# Two Helices on a JAB Domain: A Case Study in Interface Chemistry

## The two chains and the site

The target is a bacterial JAB domain-containing protein. The binder is a small helical protein of 82 residues, and two of its helices lie against the target.

Target sequence: MKDLFDYYEGEQERCGLIIDGAIFETPNVHPDPKEGFEIDAADVVRYIDQIEGIWHTHPGASSVLSGADKAYMEMWPDVSHFIVGLEGITEYKVENGVVLDANHIPR

Starting binder sequence: QEELLRRKEALAEAREFFRDLIKEMKRELRDIKEEAREKGDDPETYQEALDRFYEEYAELFTNVFAYLLRANEEAEEAEEEQ

The structures and the outcomes below are all computed; they are plausible predictions from a structural model, and none has been tested by experiment.

The site is built from two helical stretches of the target and the loops beside them. One stretch runs from A41 to R46 and offers small and greasy side chains: A41, A42, V44 and V45. The other includes A71, Y72, E74 and M75. The loops add I48 and D49 on one side, W76 and P77 on another, and the acidic E38. The surface is therefore largely hydrophobic, with acidic residues around it.

In the starting design, helix 1 of the binder set F18, I22 and M25 along the target's M75, W76, I48 and V45. The binder's R15 formed a salt bridge with the target's E74, and its K33 formed another with D49. Helix 2 laid F61 and F65 over the alanines and valines, with L68 and L69 near M75.

Each round changed one or more binder residues in the template, the best design so far.

## Helix 2 over A41 and A42

Round 1 tried A58T, on helix 2 of the binder. Adding it was predicted to make binding tighter, and the substitution was carried forward. A58 had made no lasting contact with the target, whereas T58 rested against the target's A41 and A42. Nearby, the binder's Y54 moved from V45 to R46, and F61 gave up I48 but reached W76. A likely reason for the gain is size: threonine is slightly larger than alanine and can cover two small target residues that alanine left exposed.

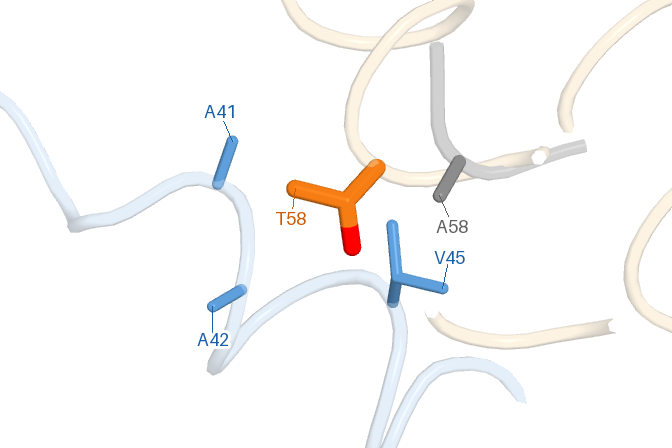
A58T in close-up, with the old side chain in gray, the new one in orange and the target's A41, A42 and V45 in blue. Here and below, any dashes link polar atoms that lie close in one sampled model; the text counts only contacts that most of the models share.

## Helix 1 along V45, I48 and D49

Round 2 tried L29R, on helix 1 of the binder. For this variant, binding was expected to be weaker than the template's, so the template stayed as it was. L29 had touched the target's D49; R29 touched both I48 and D49. No salt bridge to D49 was modelled, despite the opposite charges. Farther off, the binder's F61 lost V45, and L69 and N72 lost M75. The local contacts do not explain the decline, though the lost packing on helix 2 may have contributed.

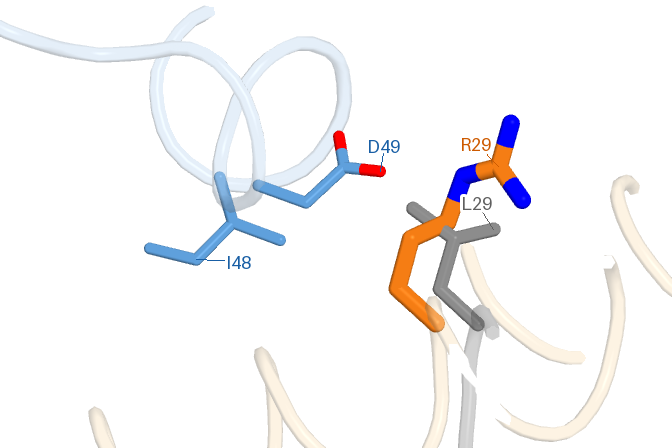
L29R in close-up, shown with the target's I48 and D49.

Round 3 tried M25Y, one helical turn before position 29. When it was introduced into the template, predicted binding declined, and the substitution was dropped. M25 had lain against the target's V45 and I48. Y25 kept both contacts and added a side-chain hydrogen bond to the backbone of V45. Around it, however, the binder's L29 lost its contact with D49, K33 lost its salt bridge to the same residue, and K26 lost I48. The bulkier, more rigid tyrosine may have gained its own bond at its neighbours' expense.

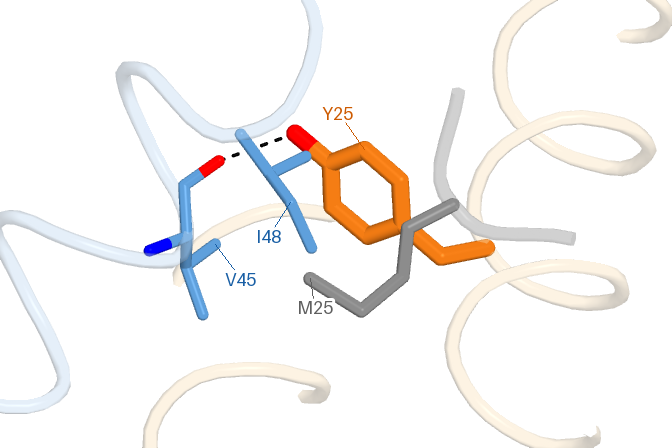
M25Y in close-up, shown with the target's V45 and I48.

## Helix 2 from T58 to L68

Round 4 combined R30D/T58M/L68F, one substitution on helix 1 and two on helix 2. The triple mutant was expected to bind the target far less avidly than the template, which was kept. Position 30 touched nothing on the target before or after. T58 had covered A41 and A42; M58 covered A42 and V45. F68 met M75, just as L68 had. Elsewhere the binder's R19 lost P77, F61 lost W76 and L69 lost M75. Replacing a positive charge with a negative one on the helix that faces D49 may have hurt, but the three changes came together and none can be singled out.

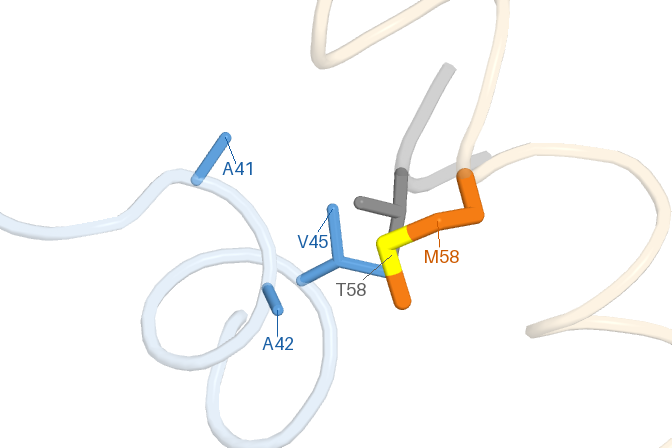
T58M, one of the three substitutions in this variant, shown with the target's A41, A42 and V45.

Round 5 tried T62E, one turn beyond T58 on helix 2. The predicted verdict for binding was no change, and the template was retained. T62 had only a marginal contact with the target's A41, and E62 rested against the same residue more fully. No charged partner on the target was modelled for the new acid. The longer side chain probably found little to gain beside so small a residue.

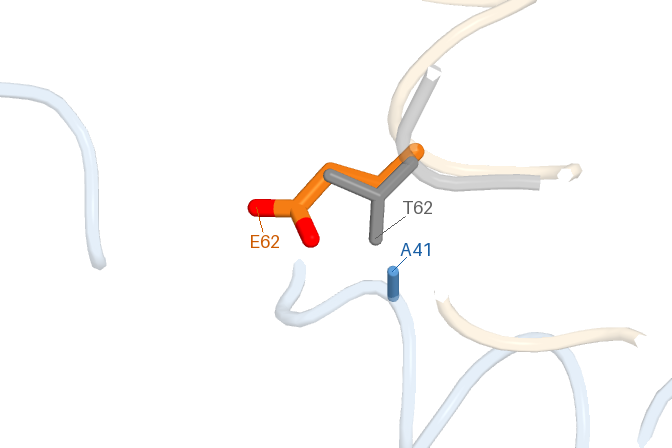
T62E in close-up, shown with the target's A41.

## Helix 1 between W76 and V45

Round 6 tried F18M, on the part of helix 1 that faces the target's W76. Per the model, it probably lowered affinity for the target, and F18 was kept. F18 had lain against W76, while M18 turned to M75 instead. The binder's M25 and F61 both lost V45, and L69 lost M75. The most direct reading is that an aromatic ring suits the neighbourhood of a tryptophan better than methionine's slender chain does.

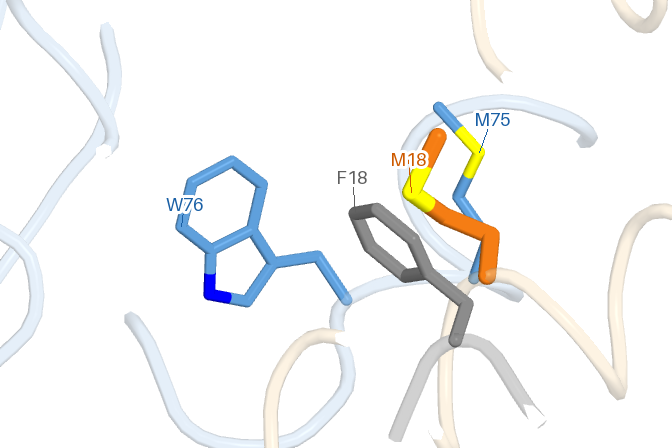
F18M in close-up, shown with the target's M75 and W76.

Round 7 returned to position 25 with M25F. Adding it was predicted to make binding much weaker, so methionine stayed. M25 had been in contact with the target's V45 and I48, but the model could not place the phenylalanine variant reliably, and its contacts cannot be read. As with tyrosine, a rigid ring may fit this spot less well than flexible methionine. Why phenylalanine fared so badly remains unexplained.

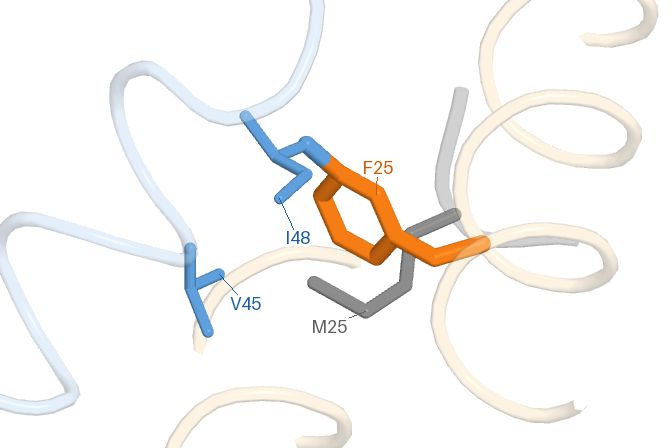
M25F in close-up, shown with the target's V45 and I48.

## Position 65 and the hydrophobic strip opposite

Round 8 tried F65Y, near the middle of the helix 2 contact surface. For this variant, binding was expected to be stronger than the template's, and Y65 was carried forward. F65 had touched the target's Y72. Y65 lay against A41 and M75, and its side chain formed a hydrogen bond to the backbone of I39. The binder's F18 also regained M75, while T58 lost A41. Tyrosine keeps the aromatic ring and adds a polar group, which may explain how it combined packing with a new hydrogen bond.

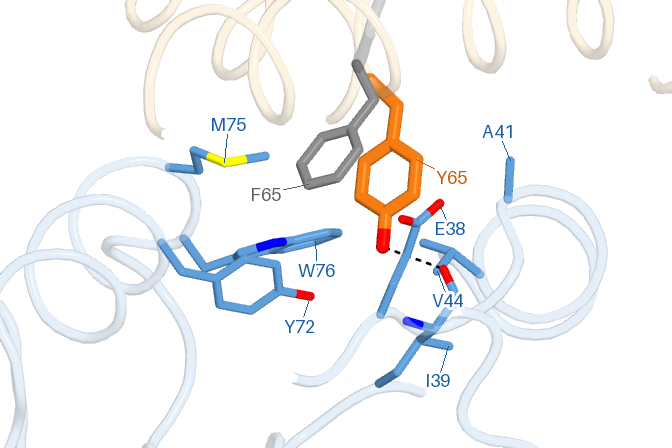
F65Y in close-up, shown with the target's E38, I39, A41, V44, Y72, M75 and W76.

Round 9 tried I22M, on helix 1. When it was introduced into the template, predicted binding held level, and I22 was retained. Both side chains lay against the target's I48 and W76. Isoleucine and methionine are both hydrophobic and similar in bulk, so the exchange probably cost and gained little.

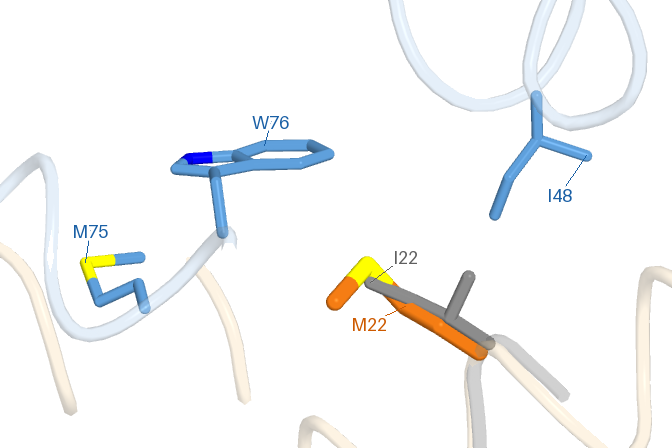
I22M in close-up, shown with the target's I48, M75 and W76.

Round 10 tried Y65D, at the position changed two rounds earlier. The mutant was expected to bind the target just as the template did, and Y65 stayed. Locally the exchange looked unfavourable: D65 lost the hydrogen bond to I39 and the contacts with A41 and M75, and sat close to the target's E38, which carries the same charge. The binder also shifted on the target. Its R19 gained M75, and K26 exchanged D49 for I48. These adjustments may have offset the local losses, but the contacts do not settle why the result was level.

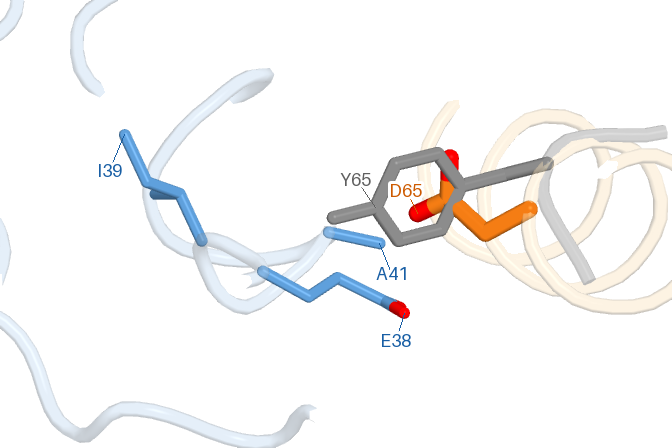
Y65D in close-up, with the old binder laid onto the new pose and the target's E38, I39 and A41 drawn.

## Helix 1 from P77 to D49

Round 11 tried R19K, on helix 1. The predicted verdict for binding was no change, and arginine remained. Both R19 and K19 rested against the target's P77. Each is long and positively charged, so either could plausibly do the same work here.

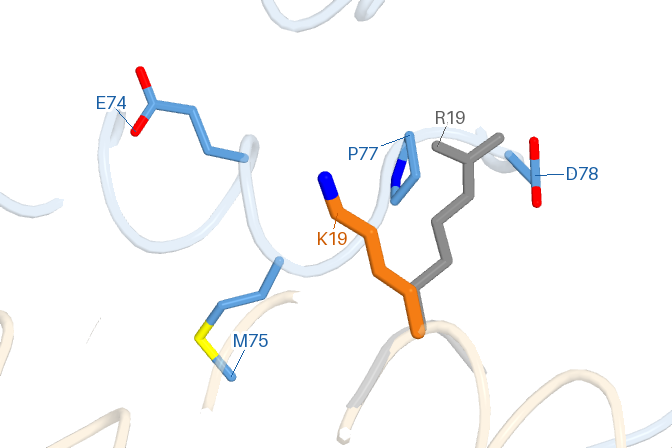
R19K in close-up, shown with the target's E74, M75, P77 and D78.

Round 12 tried L29H, farther along the same helix. Per the model, it probably lowered affinity for the target by a large margin, and L29 was kept. Histidine touched D49, as leucine had. Around it, the binder's K33 lost its salt bridge to D49 while R30 gained one, and Y54 lost V45 while F53 reached it. These exchanges look nearly balanced, so they do not account for so large a drop.

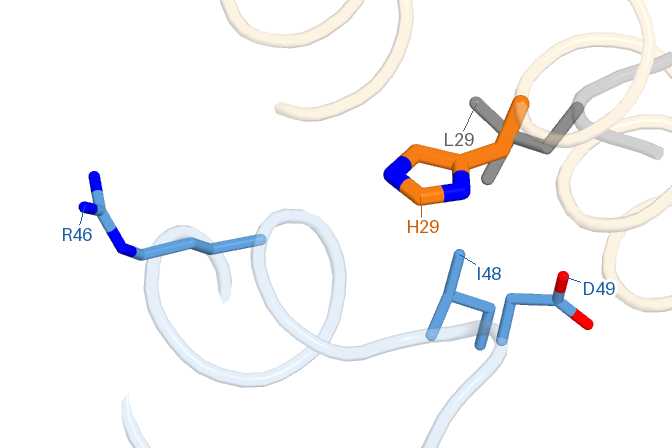
L29H in close-up, shown with the target's R46, I48 and D49.

## Both helices, from D49 to A71

Round 13 combined L29R/A71V/N72L, with the last two near the far end of helix 2. Adding all three was predicted to make binding much weaker, and none was carried forward. R29 again touched the target's I48 and D49. The binder's position 71 made no lasting contact before or after. N72 had touched the target's own A71, but L72 touched nothing. The binder's F53 gained V45 and I48, while M25 and Y54 lost V45. The lost contact at position 72 may have contributed, but the damage cannot be assigned to one substitution.

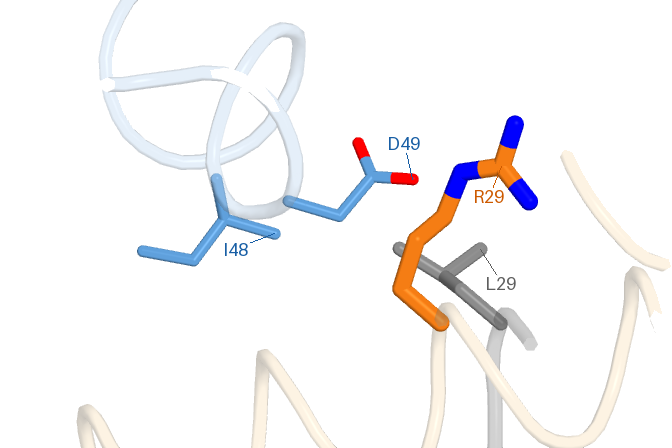
L29R, one of the three substitutions in this variant, shown with the target's I48 and D49.

Round 14 combined L29R/F61Y/L68F. For this variant, binding was expected to be stronger than the template's, and all three substitutions were carried forward. R29 touched the target's I48 and D49. Y61 kept A41 and V44 but gave up V45 and I48, which F61 had also covered. F68 held M75 and added the target's A71. The binder's F53 gained V45 and I48, and R19 gained M75. The wider reach of the larger ring at position 68 is one plausible source of the gain, but the set was tested only as a whole.

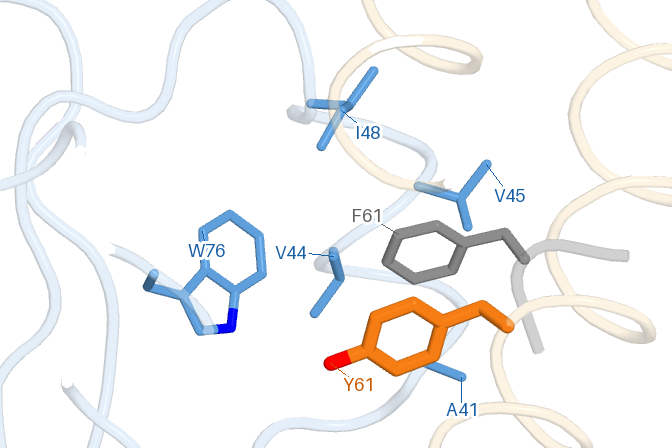
F61Y, one of the three substitutions in this variant, shown with the target's A41, V44, V45, I48 and W76.

## The middle of helix 1 and its partners on helix 2

Round 15 tried M25Q, on helix 1. When it was introduced into the template, predicted binding declined sharply, and M25 was kept. M25 had touched I48. Q25 touched V45 and I48, and its side chain formed a hydrogen bond to the backbone of V45. Even so, the binder's R29 lost both I48 and D49, and R19 lost M75. A polar amide beside two greasy target residues is a likely liability, one that the new hydrogen bond did not repay.

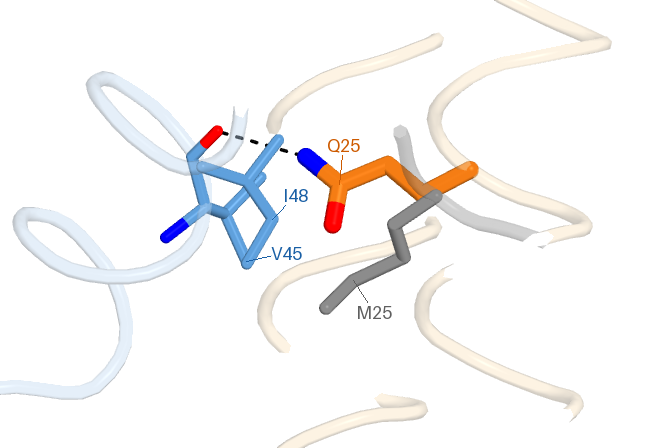
M25Q in close-up, shown with the target's V45 and I48.

Round 16 tried R19P, within helix 1. The mutant was expected to bind the target far less avidly than the template, and R19 stayed. Proline touched the same M75 and P77 that arginine had. The losses lay nearby: the binder's R15 no longer touched E74 or M75, and F18 no longer touched W76. Proline disfavours the interior of a helix, so it may have disturbed how its neighbours were presented.

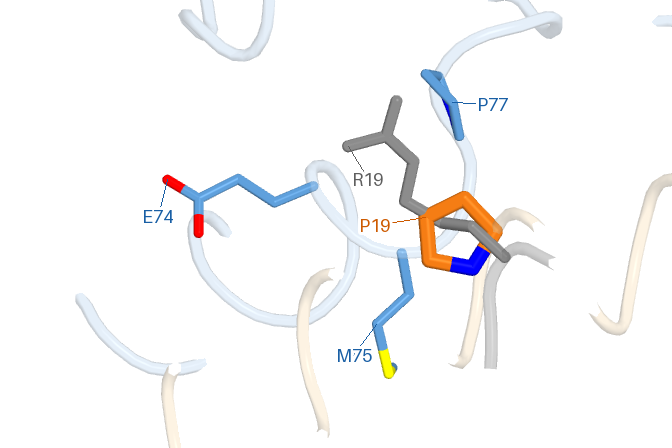
R19P in close-up, shown with the target's E74, M75 and P77.

Round 17 combined R29Q/F53G/Y61F, spanning both helices. The predicted verdict for binding was severe impairment, and the template was left unchanged. In it, R29 had touched I48 and D49, F53 had touched V45 and I48, and Y61 had touched A41 and V44. None of the three replacements could be placed reliably, so their contacts cannot be compared. Glycine removes the whole ring at position 53 and tends to loosen a helix, which may have mattered, but the three effects cannot be separated.

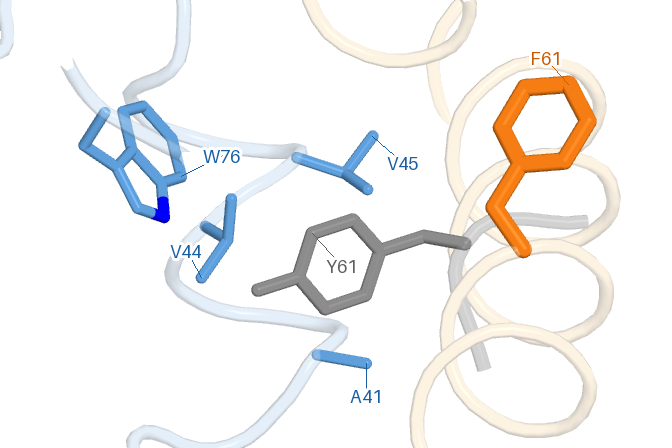
Y61F, one of the three substitutions in this variant, laid onto the earlier design's pose with the target's A41, V44, V45 and W76 drawn.

## The complex as a whole

The best design overall was the one reached in round 14. It differs from the start by L29R/A58T/F61Y/F65Y/L68F, and its predicted binding was far stronger than the starting design's.

Final binder sequence: QEELLRRKEALAEAREFFRDLIKEMKRERRDIKEEAREKGDDPETYQEALDRFYEEYTELYTNVYAYFLRANEEAEEAEEEQ

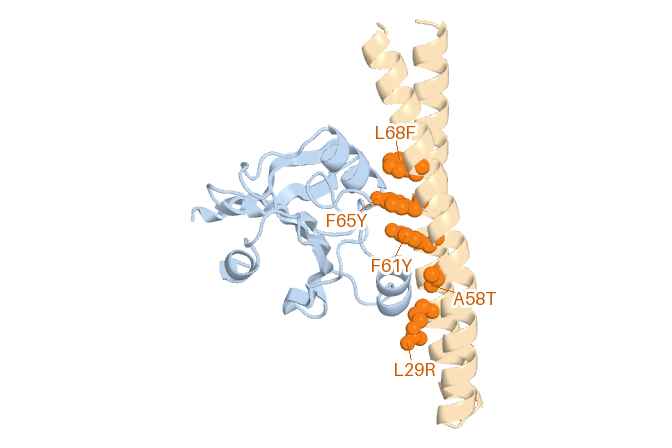
The whole final complex, with the target in pale blue, the binder in pale orange and the side chains that differ from the start as orange spheres.

## What this target wants from a binder

The predictions favour a binder with two helices that cover the target's hydrophobic strip and place positive charge near its acidic residues. On helix 1, F18, I22 and M25 form the greasy core against M75, W76 and I48. Position 18 favours an aromatic ring over methionine, while position 22 accepts isoleucine or methionine equally. Position 25 is the strictest: tyrosine, phenylalanine and glutamine were all predicted to weaken binding, even where a hydrogen bond was gained.

At position 19, a long, positively charged side chain suits the surface around P77, and proline should be avoided. R15, never varied, keeps a salt bridge with E74 in the final model. Position 29 depends on its surroundings: arginine lost alone and in one combination, then formed part of a winning one. Histidine fared badly there.

On helix 2, threonine is favoured over alanine at position 58, against A41 and A42. Tyrosine is favoured over phenylalanine at position 65, although aspartate matched it and the final model no longer shows the hydrogen bond to I39. Position 62 appears tolerant. Tyrosine at 61 and phenylalanine at 68 belong to the best design, but neither was tested alone, and F68 also appeared in a losing combination. An aromatic ring at 53 covers V45 and I48; its removal was tried only within a failed triple.

The broader lesson is to judge a substitution by its neighbours' contacts as well as its own. Several variants kept or gained contacts where they were changed and were still predicted to bind less well.